# Designing a minibinder against a SAV_6107 family HEPN domain protein

The target is a SAV_6107 family HEPN domain-containing protein from Pseudonocardiaceae.

Target sequence: MTSNVFIPGPRRESEVPRGHGRVPAEPPSPPAGAFSLLLQARKVLARAELGETTHDRYATGYLAAVRAAHAVVVLREPDQPRSRPISVWALLGGAAPELGDWALLFDACSERRAAAEAGVVQVTRHESDLMMTRAREFVGLVGRSLTVVR

Starting binder: GGVYRFPLSDDFLFVAPLSGDPEEDFRRFERLLRKAVALLERLDPRAMSDEEIRAYLREELPEEFRVVERYDEDDFRLLARFLRSLVAEARR

Modelled complex:
């Protein structure tokens, strides 16, 4: 039943941290949602590595990068001034300006992927290999960034 | 404070500040989307500029367009891109 276009009323209950009743430690932990999204990104990336077609590798590699970007957005939770649709890449560029070049790179791939799904273009093997290289690098970069923030 | 995030697709979200009424904001936005796609399916929105799509929706859906009437150029560009993708998906 789940559709990527419209997901019925998602309810995300925040995890309640369970303290040990001792003097609080100073360093905060990142929200559980960010690490869950990072784990999803790694699983999607592993699936992309096993993709049987050029298109599947390209699309699945792109999705892994999206999940990693979403983890950063959730962790930093930038303010939004008004209700609107927005790409994960625009959110990433705002939440983490140091990742802006990555956001621009993957945002450009969004239109290419959509055109390929519509049958207007064919993704080449070179494009698929390049996507996988970039997705591995980006997911790794995000993973290191999230584990250091503790 | 805070922000409410509704997934619209793999790489698009509807965001809304929690200080407002995010569910009502989303319902109004979803109504605009549905009507806009129905209109744009009869056209070629990939051949239309962002400004042409904006002017068309303002004229044809004046009530629903209020939801997006204060969008700046960058926000509307993202909406137009999303609308083009929805129309392409609907034509399948």

All structures and binding changes described here are computed predictions, unconfirmed by measurement.

## 1. F26->S + E30->Y

Binder residues F26 and E30, in the first helix, both rest against the target's F6. Predicted affinity falls sharply. The binder shifts, Y30 lies along target residues I7 to P10, and S26 only grazes P10. The new packing may not repay the loss of the F6 contacts and of binder F14's contact with target P85.

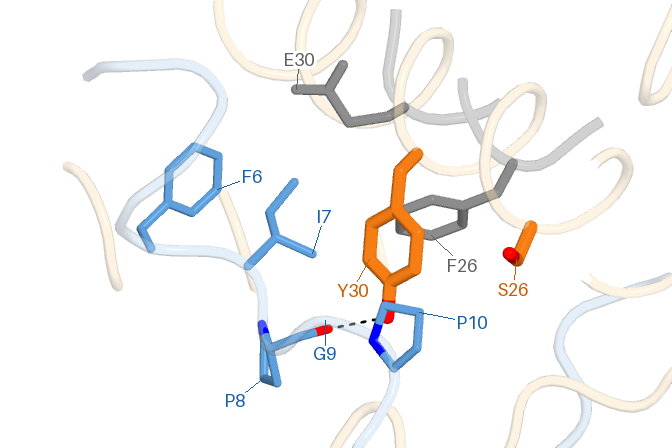
E30->Y and F26->S near target F6 to P10, with old side chains gray, new ones orange and target residues blue. Only one of the repeated predictions is pictured each time, with dashes for its possible hydrogen bonds; a bond that most other predictions lack is treated as absent in the text.

## 2. F29->Q + L86->M

The binder's F29, in the first helix, packs against target P85, while L86 in the fourth helix brushes target V5. The variant badly underperforms in silico and yields no reliable pose. Polar glutamine is probably a poor partner for the proline ring, though M86 may contribute.

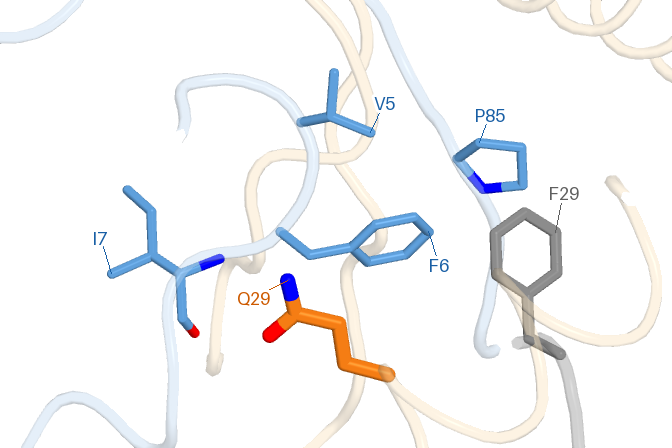
F29->Q, overlaid on the earlier pose, with target V5, F6, I7 and P85.

## 3. L13->V + Y71->F

L13, on the binder's second strand, touches target H70 and pairs its backbone with I86. Binder loop residue Y71 covers target R84 and P85 and hydrogen-bonds to the S83 backbone. Predicted affinity is essentially unchanged, so the starting design stays. V13 keeps the strand pairing and F71 the packing, suggesting that the lost H70 contact and hydroxyl bond are dispensable.

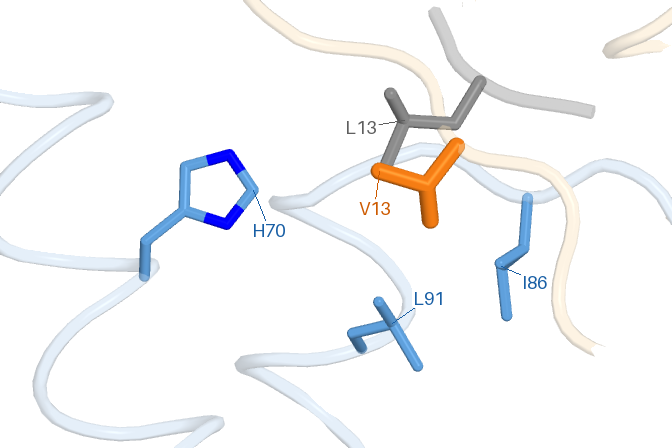
L13->V beside target H70, I86 and L91.

## 4. R46->L + L78->H

Binder loop residue R46 has no persistent target contact, and L78 in the fourth helix leans on target I86. The modelled interface improves, making this the best design so far. H78 still meets I86 and L46 remains uninvolved, so the contacts do not explain the gain.

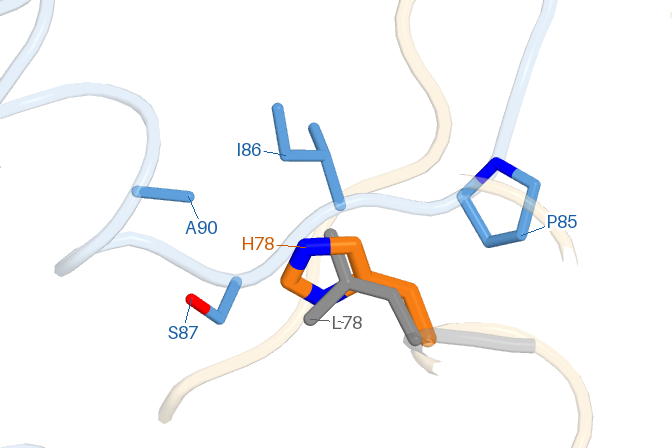
L78->H beside target P85, I86, S87 and A90.

## 5. L13->P + L46->E + R70->E + H78->F

Binder L13 touches target H70 and V88 and pairs with I86, which H78 also contacts; L46 and R70 are uninvolved loop residues. The combination is predicted to destabilize the complex severely, leaving no dependable pose. Proline is the natural suspect, since it lacks the amide hydrogen used in strand pairing, but it is not tested alone.

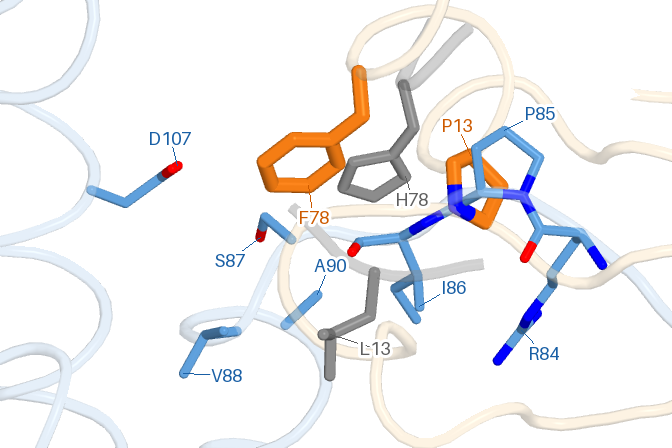
L13->P and H78->F, overlaid on the earlier pose, near target R84 to V88.

## 6. F14->I + D75->Y

F14, on the binder's second strand, covers target S83, R84 and P85, while D75 in the fourth helix forms salt bridges with R82 and R84. The modelled interface deteriorates markedly. In a shifted pose, Y75 lies against R84 and P85, but I14 hardly reaches P85. Losing both the broad ring and the complementary charge probably accounts for this.

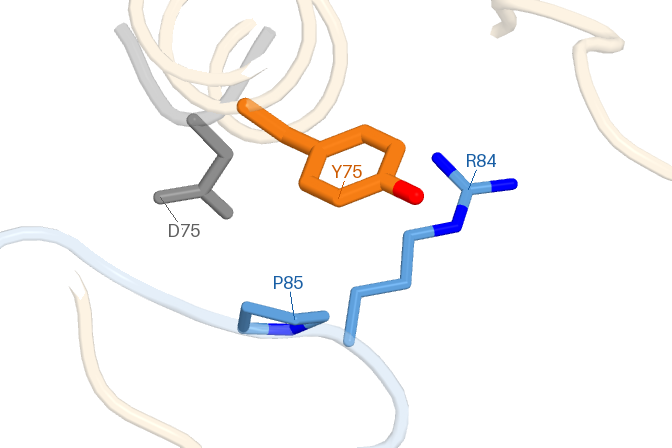
D75->Y by target R84 and P85, with the old binder overlaid on the new pose.

## 7. V3->T + L13->V

V3, on the binder's first strand, touches target Q80; L13 again contacts H70, V88 and I86. This pair is expected to enhance affinity and becomes the best design so far. T3 adds a hydrogen bond to the Q80 backbone, and V13 preserves the I86 pairing. As the pose shifts, binder G2 and D10 gain backbone hydrogen bonds to target D79 and H70. The threonine hydroxyl plausibly helps, although smaller V13 may also let the binder settle.

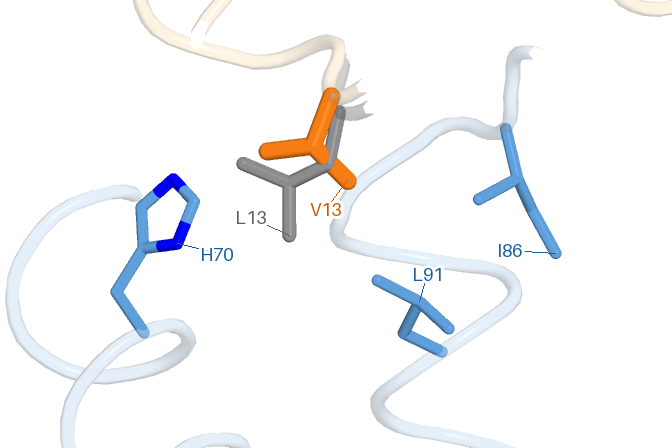
L13->V by target H70, I86 and L91, with the old binder overlaid on the new pose.

## 8. L18->A + D25->K

Binder loop residue L18 makes no steady contact, while D25 in the first helix hydrogen-bonds to target S83. The variant performs about equally in silico and is not kept. K25 only skims S83, but binder A16 now packs there, perhaps compensating for the lost bond.

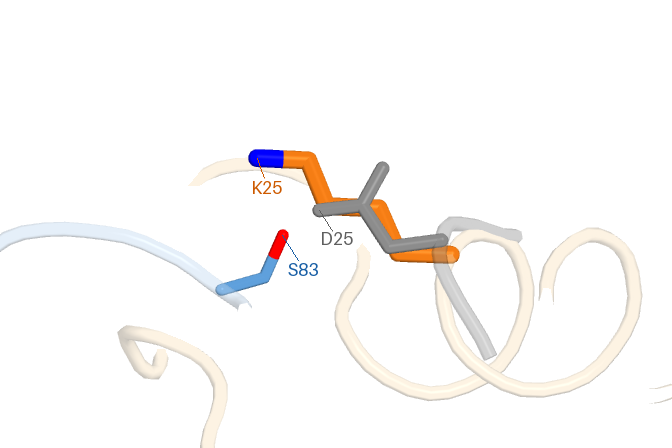
D25->K beside target S83.

## 9. R5->F + F14->K

R5, on the binder's first strand, forms a salt bridge with target E77, and F14 covers S83 to P85. Predicted affinity falls steeply, with no trustworthy pose. The E77 bridge is no longer possible, and lysine would bring positive charge beside target R82 and R84; either could be responsible.

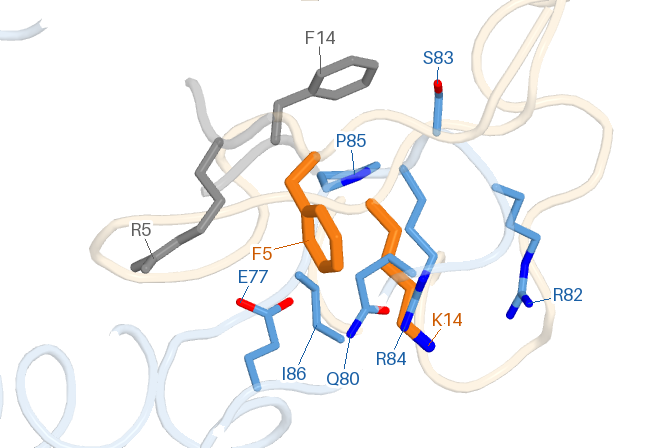
R5->F and F14->K, overlaid on the earlier pose, near target E77 and R82 to I86.

## 10. Y4->V + L46->F

Neither Y4, on the binder's first strand, nor loop residue L46 consistently touches the target. Predicted affinity holds level, and neither substitution is adopted here. With a shift in pose, F46 reaches target A114, A115, A118 and V120. This nonpolar patch suits a phenyl ring, so the contacts leave the lack of gain unexplained.

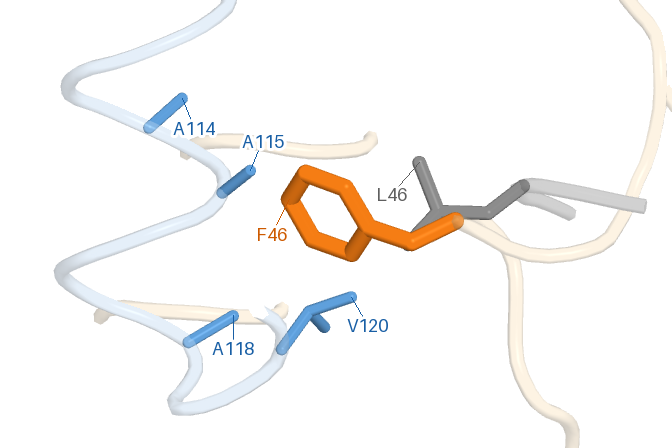
L46->F against target A114, A115, A118 and V120.

## 11. D11->M + V15->T + E23->P + D75->N

Binder loop residue D11 hydrogen-bonds to target Y62 and S110, forms a salt bridge with R113 and pairs its backbone with V88. V15 pairs with target R84 and touches Q80 and I86, D75 bridges R82 and R84, and E23 is uninvolved. These substitutions are expected to reduce affinity greatly, and no convincing pose emerges. Two acidic partners disappear while proline enters the first helix, so the cause cannot be isolated.

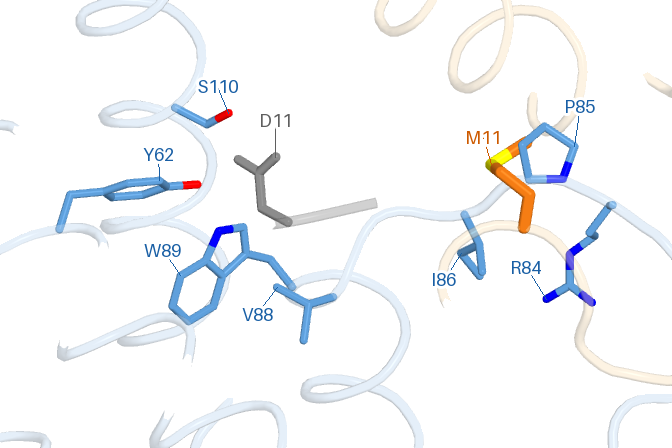
D11->M, overlaid on the earlier pose, near target Y62, V88, W89 and S110.

## 12. L18->A + L43->Q + L46->F + F82->L

None of these binder residues, three in loops and F82 in the fourth helix, has a lasting target contact. The variant outperforms in silico and becomes the best design so far. The pose shifts, F46 covers target A114, A115, A118 and V120, and L82 brushes P85. Binder P17, R81 and A88 gain packing against target P81, E111 and E117, respectively. Both A18 and F46 appeared earlier in neutral variants, so the benefit may depend on the combination.

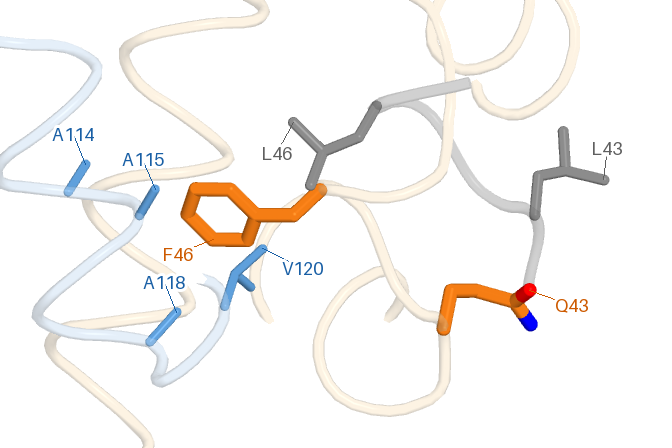
L46->F and L43->Q near target A114, A115, A118 and V120.

## 13. E30->L + F46->L

Binder E30 now has no steady contact, while F46 occupies the target's alanine-rich patch. The pair is predicted to destabilize the complex strongly, and the pose becomes uncertain. Leucine probably cannot reach the patch, but earlier designs tolerated L46, so L30 or the changed surroundings may matter too.

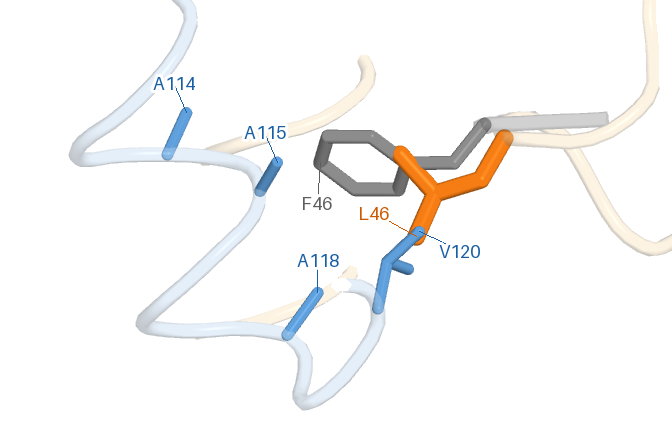
F46->L, overlaid on the earlier pose, by target A114, A115, A118 and V120.

## 14. L8->A + F14->I

Binder loop residue L8 and strand residue F14 both pack against target P85, with F14 also covering S83 and R84. The modelled interface deteriorates substantially. A8 loses contact and I14 only grazes R84 and P85, suggesting that the proline needs bulkier neighbours.

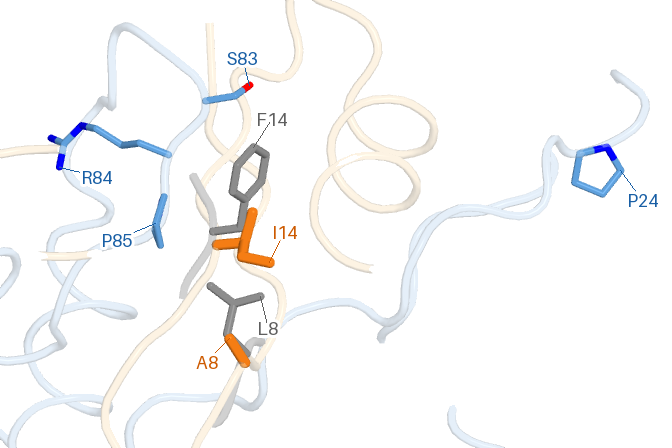
F14->I and L8->A near target S83, R84 and P85.

## 15. D11->E + D75->T

Binder D11 hydrogen-bonds to target Y62 and S110, and D75 bridges R82 and R84. Predicted affinity barely moves, and the variant is set aside. E11 retains both hydrogen bonds, though it approaches the like charge of target D107. T75 merely packs against R84. New salt bridges, from binder D10 to target R67 and binder R84 to target E111, may offset those lost.

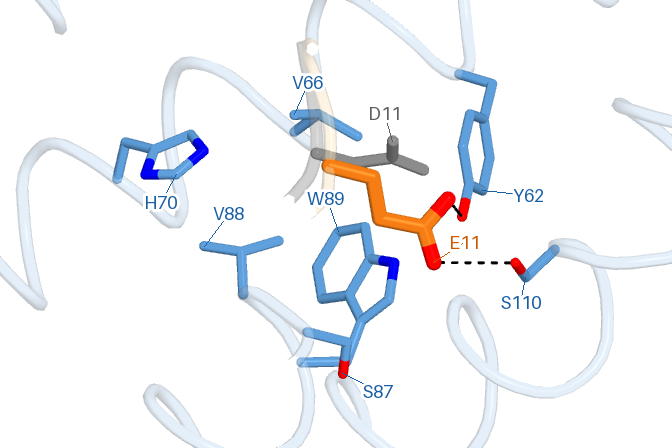
D11->E among target Y62, V66, V88, W89 and S110.

## 16. G2->N + R5->Y + F46->L + R81->K

Binder G2 skims target D79, R5 hydrogen-bonds to the P78 backbone, F46 covers the alanine-rich patch, and R81 in the fourth helix bridges D107 and E111. The variant underperforms in silico. In the shifted pose, N2 still skims D79, Y5 packs against V73 and L91, L46 leaves the patch, and K81 bridges only D107. The combined losses probably outweigh the tyrosine's packing.

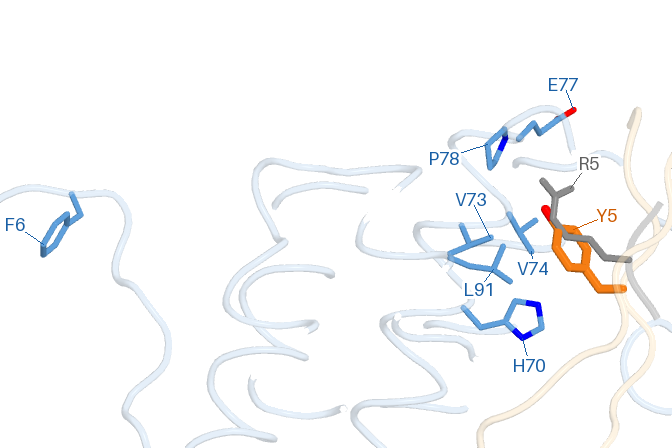
R5->Y near target V73, E77, P78 and L91.

## 17. R5->I + L8->F + L33->F + L79->Q

Binder R5 bonds to the target's P78 backbone, L8 packs against P85, L79 in the fourth helix brushes it, and L33 in the first helix is uninvolved. Predicted affinity falls heavily. The pose shifts, I5 meets target H70, V73 and P78, and Q79 loses contact. F8 and F33 both reach P85 while binder Y71 loses R84 and P85, possibly through crowding.

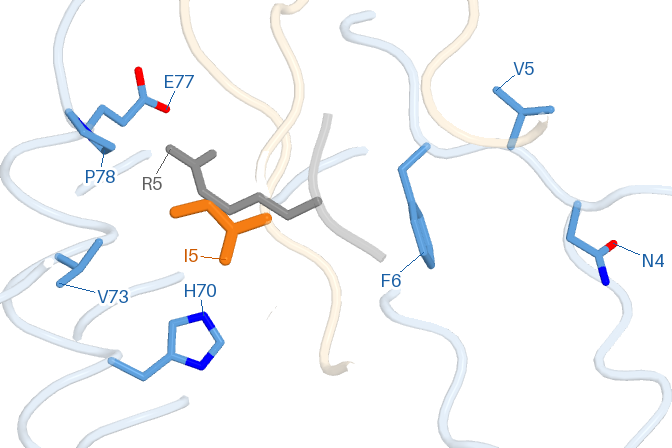
R5->I near target H70, V73, E77 and P78.

## The final design and what the predictions favor

The overall best is variant 12, which far outperforms the start in silico and has a confidently modelled interface. It carries V3->T, L13->V, L18->A, L43->Q, L46->F, L78->H and F82->L.

Final binder: GGTYRFPLSDDFVFVAPASGDPEEDFRRFERLLRKAVALLERQDPFAMSDEEIRAYLREELPEEFRVVERYDEDDFRHLARLLRSLVAEARR

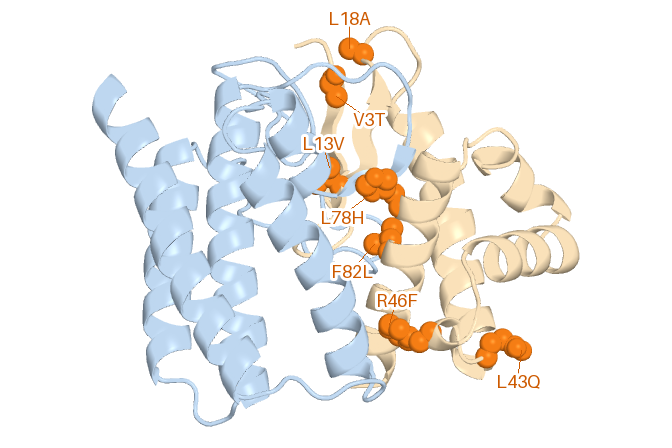
The final complex, with the target pale blue, the binder pale orange and substituted side chains as orange spheres.

The predictions favor a binder that pairs its backbone with target R84, I86 and V88, here through V15, V13 and D11. Valine suffices at binder position 13, where proline is best avoided. Target P85 appears to want nonpolar cover from L8, F14, F29 and an aromatic residue at 71. Every variant replacing F14 fares much worse in silico, although each has other substitutions, and adding more rings around P85 brings no predicted benefit.

Around this core, the models favor an acid at binder position 11 for target Y62 and S110, threonine at 3 and arginine at 5 for the backbone of Q80 and P78, and histidine at 78 beside I86 and S87. Binder F46 suits the patch from target A114 to V120, though it is no guarantee of a gain. Binder R81 complements target D107 and E111, and D75 complements R82 and R84, although threonine at 75 is tolerated alongside E11. Above all, the predictions argue against trading established packing and hydrogen bonds for new hydrophobic contacts elsewhere.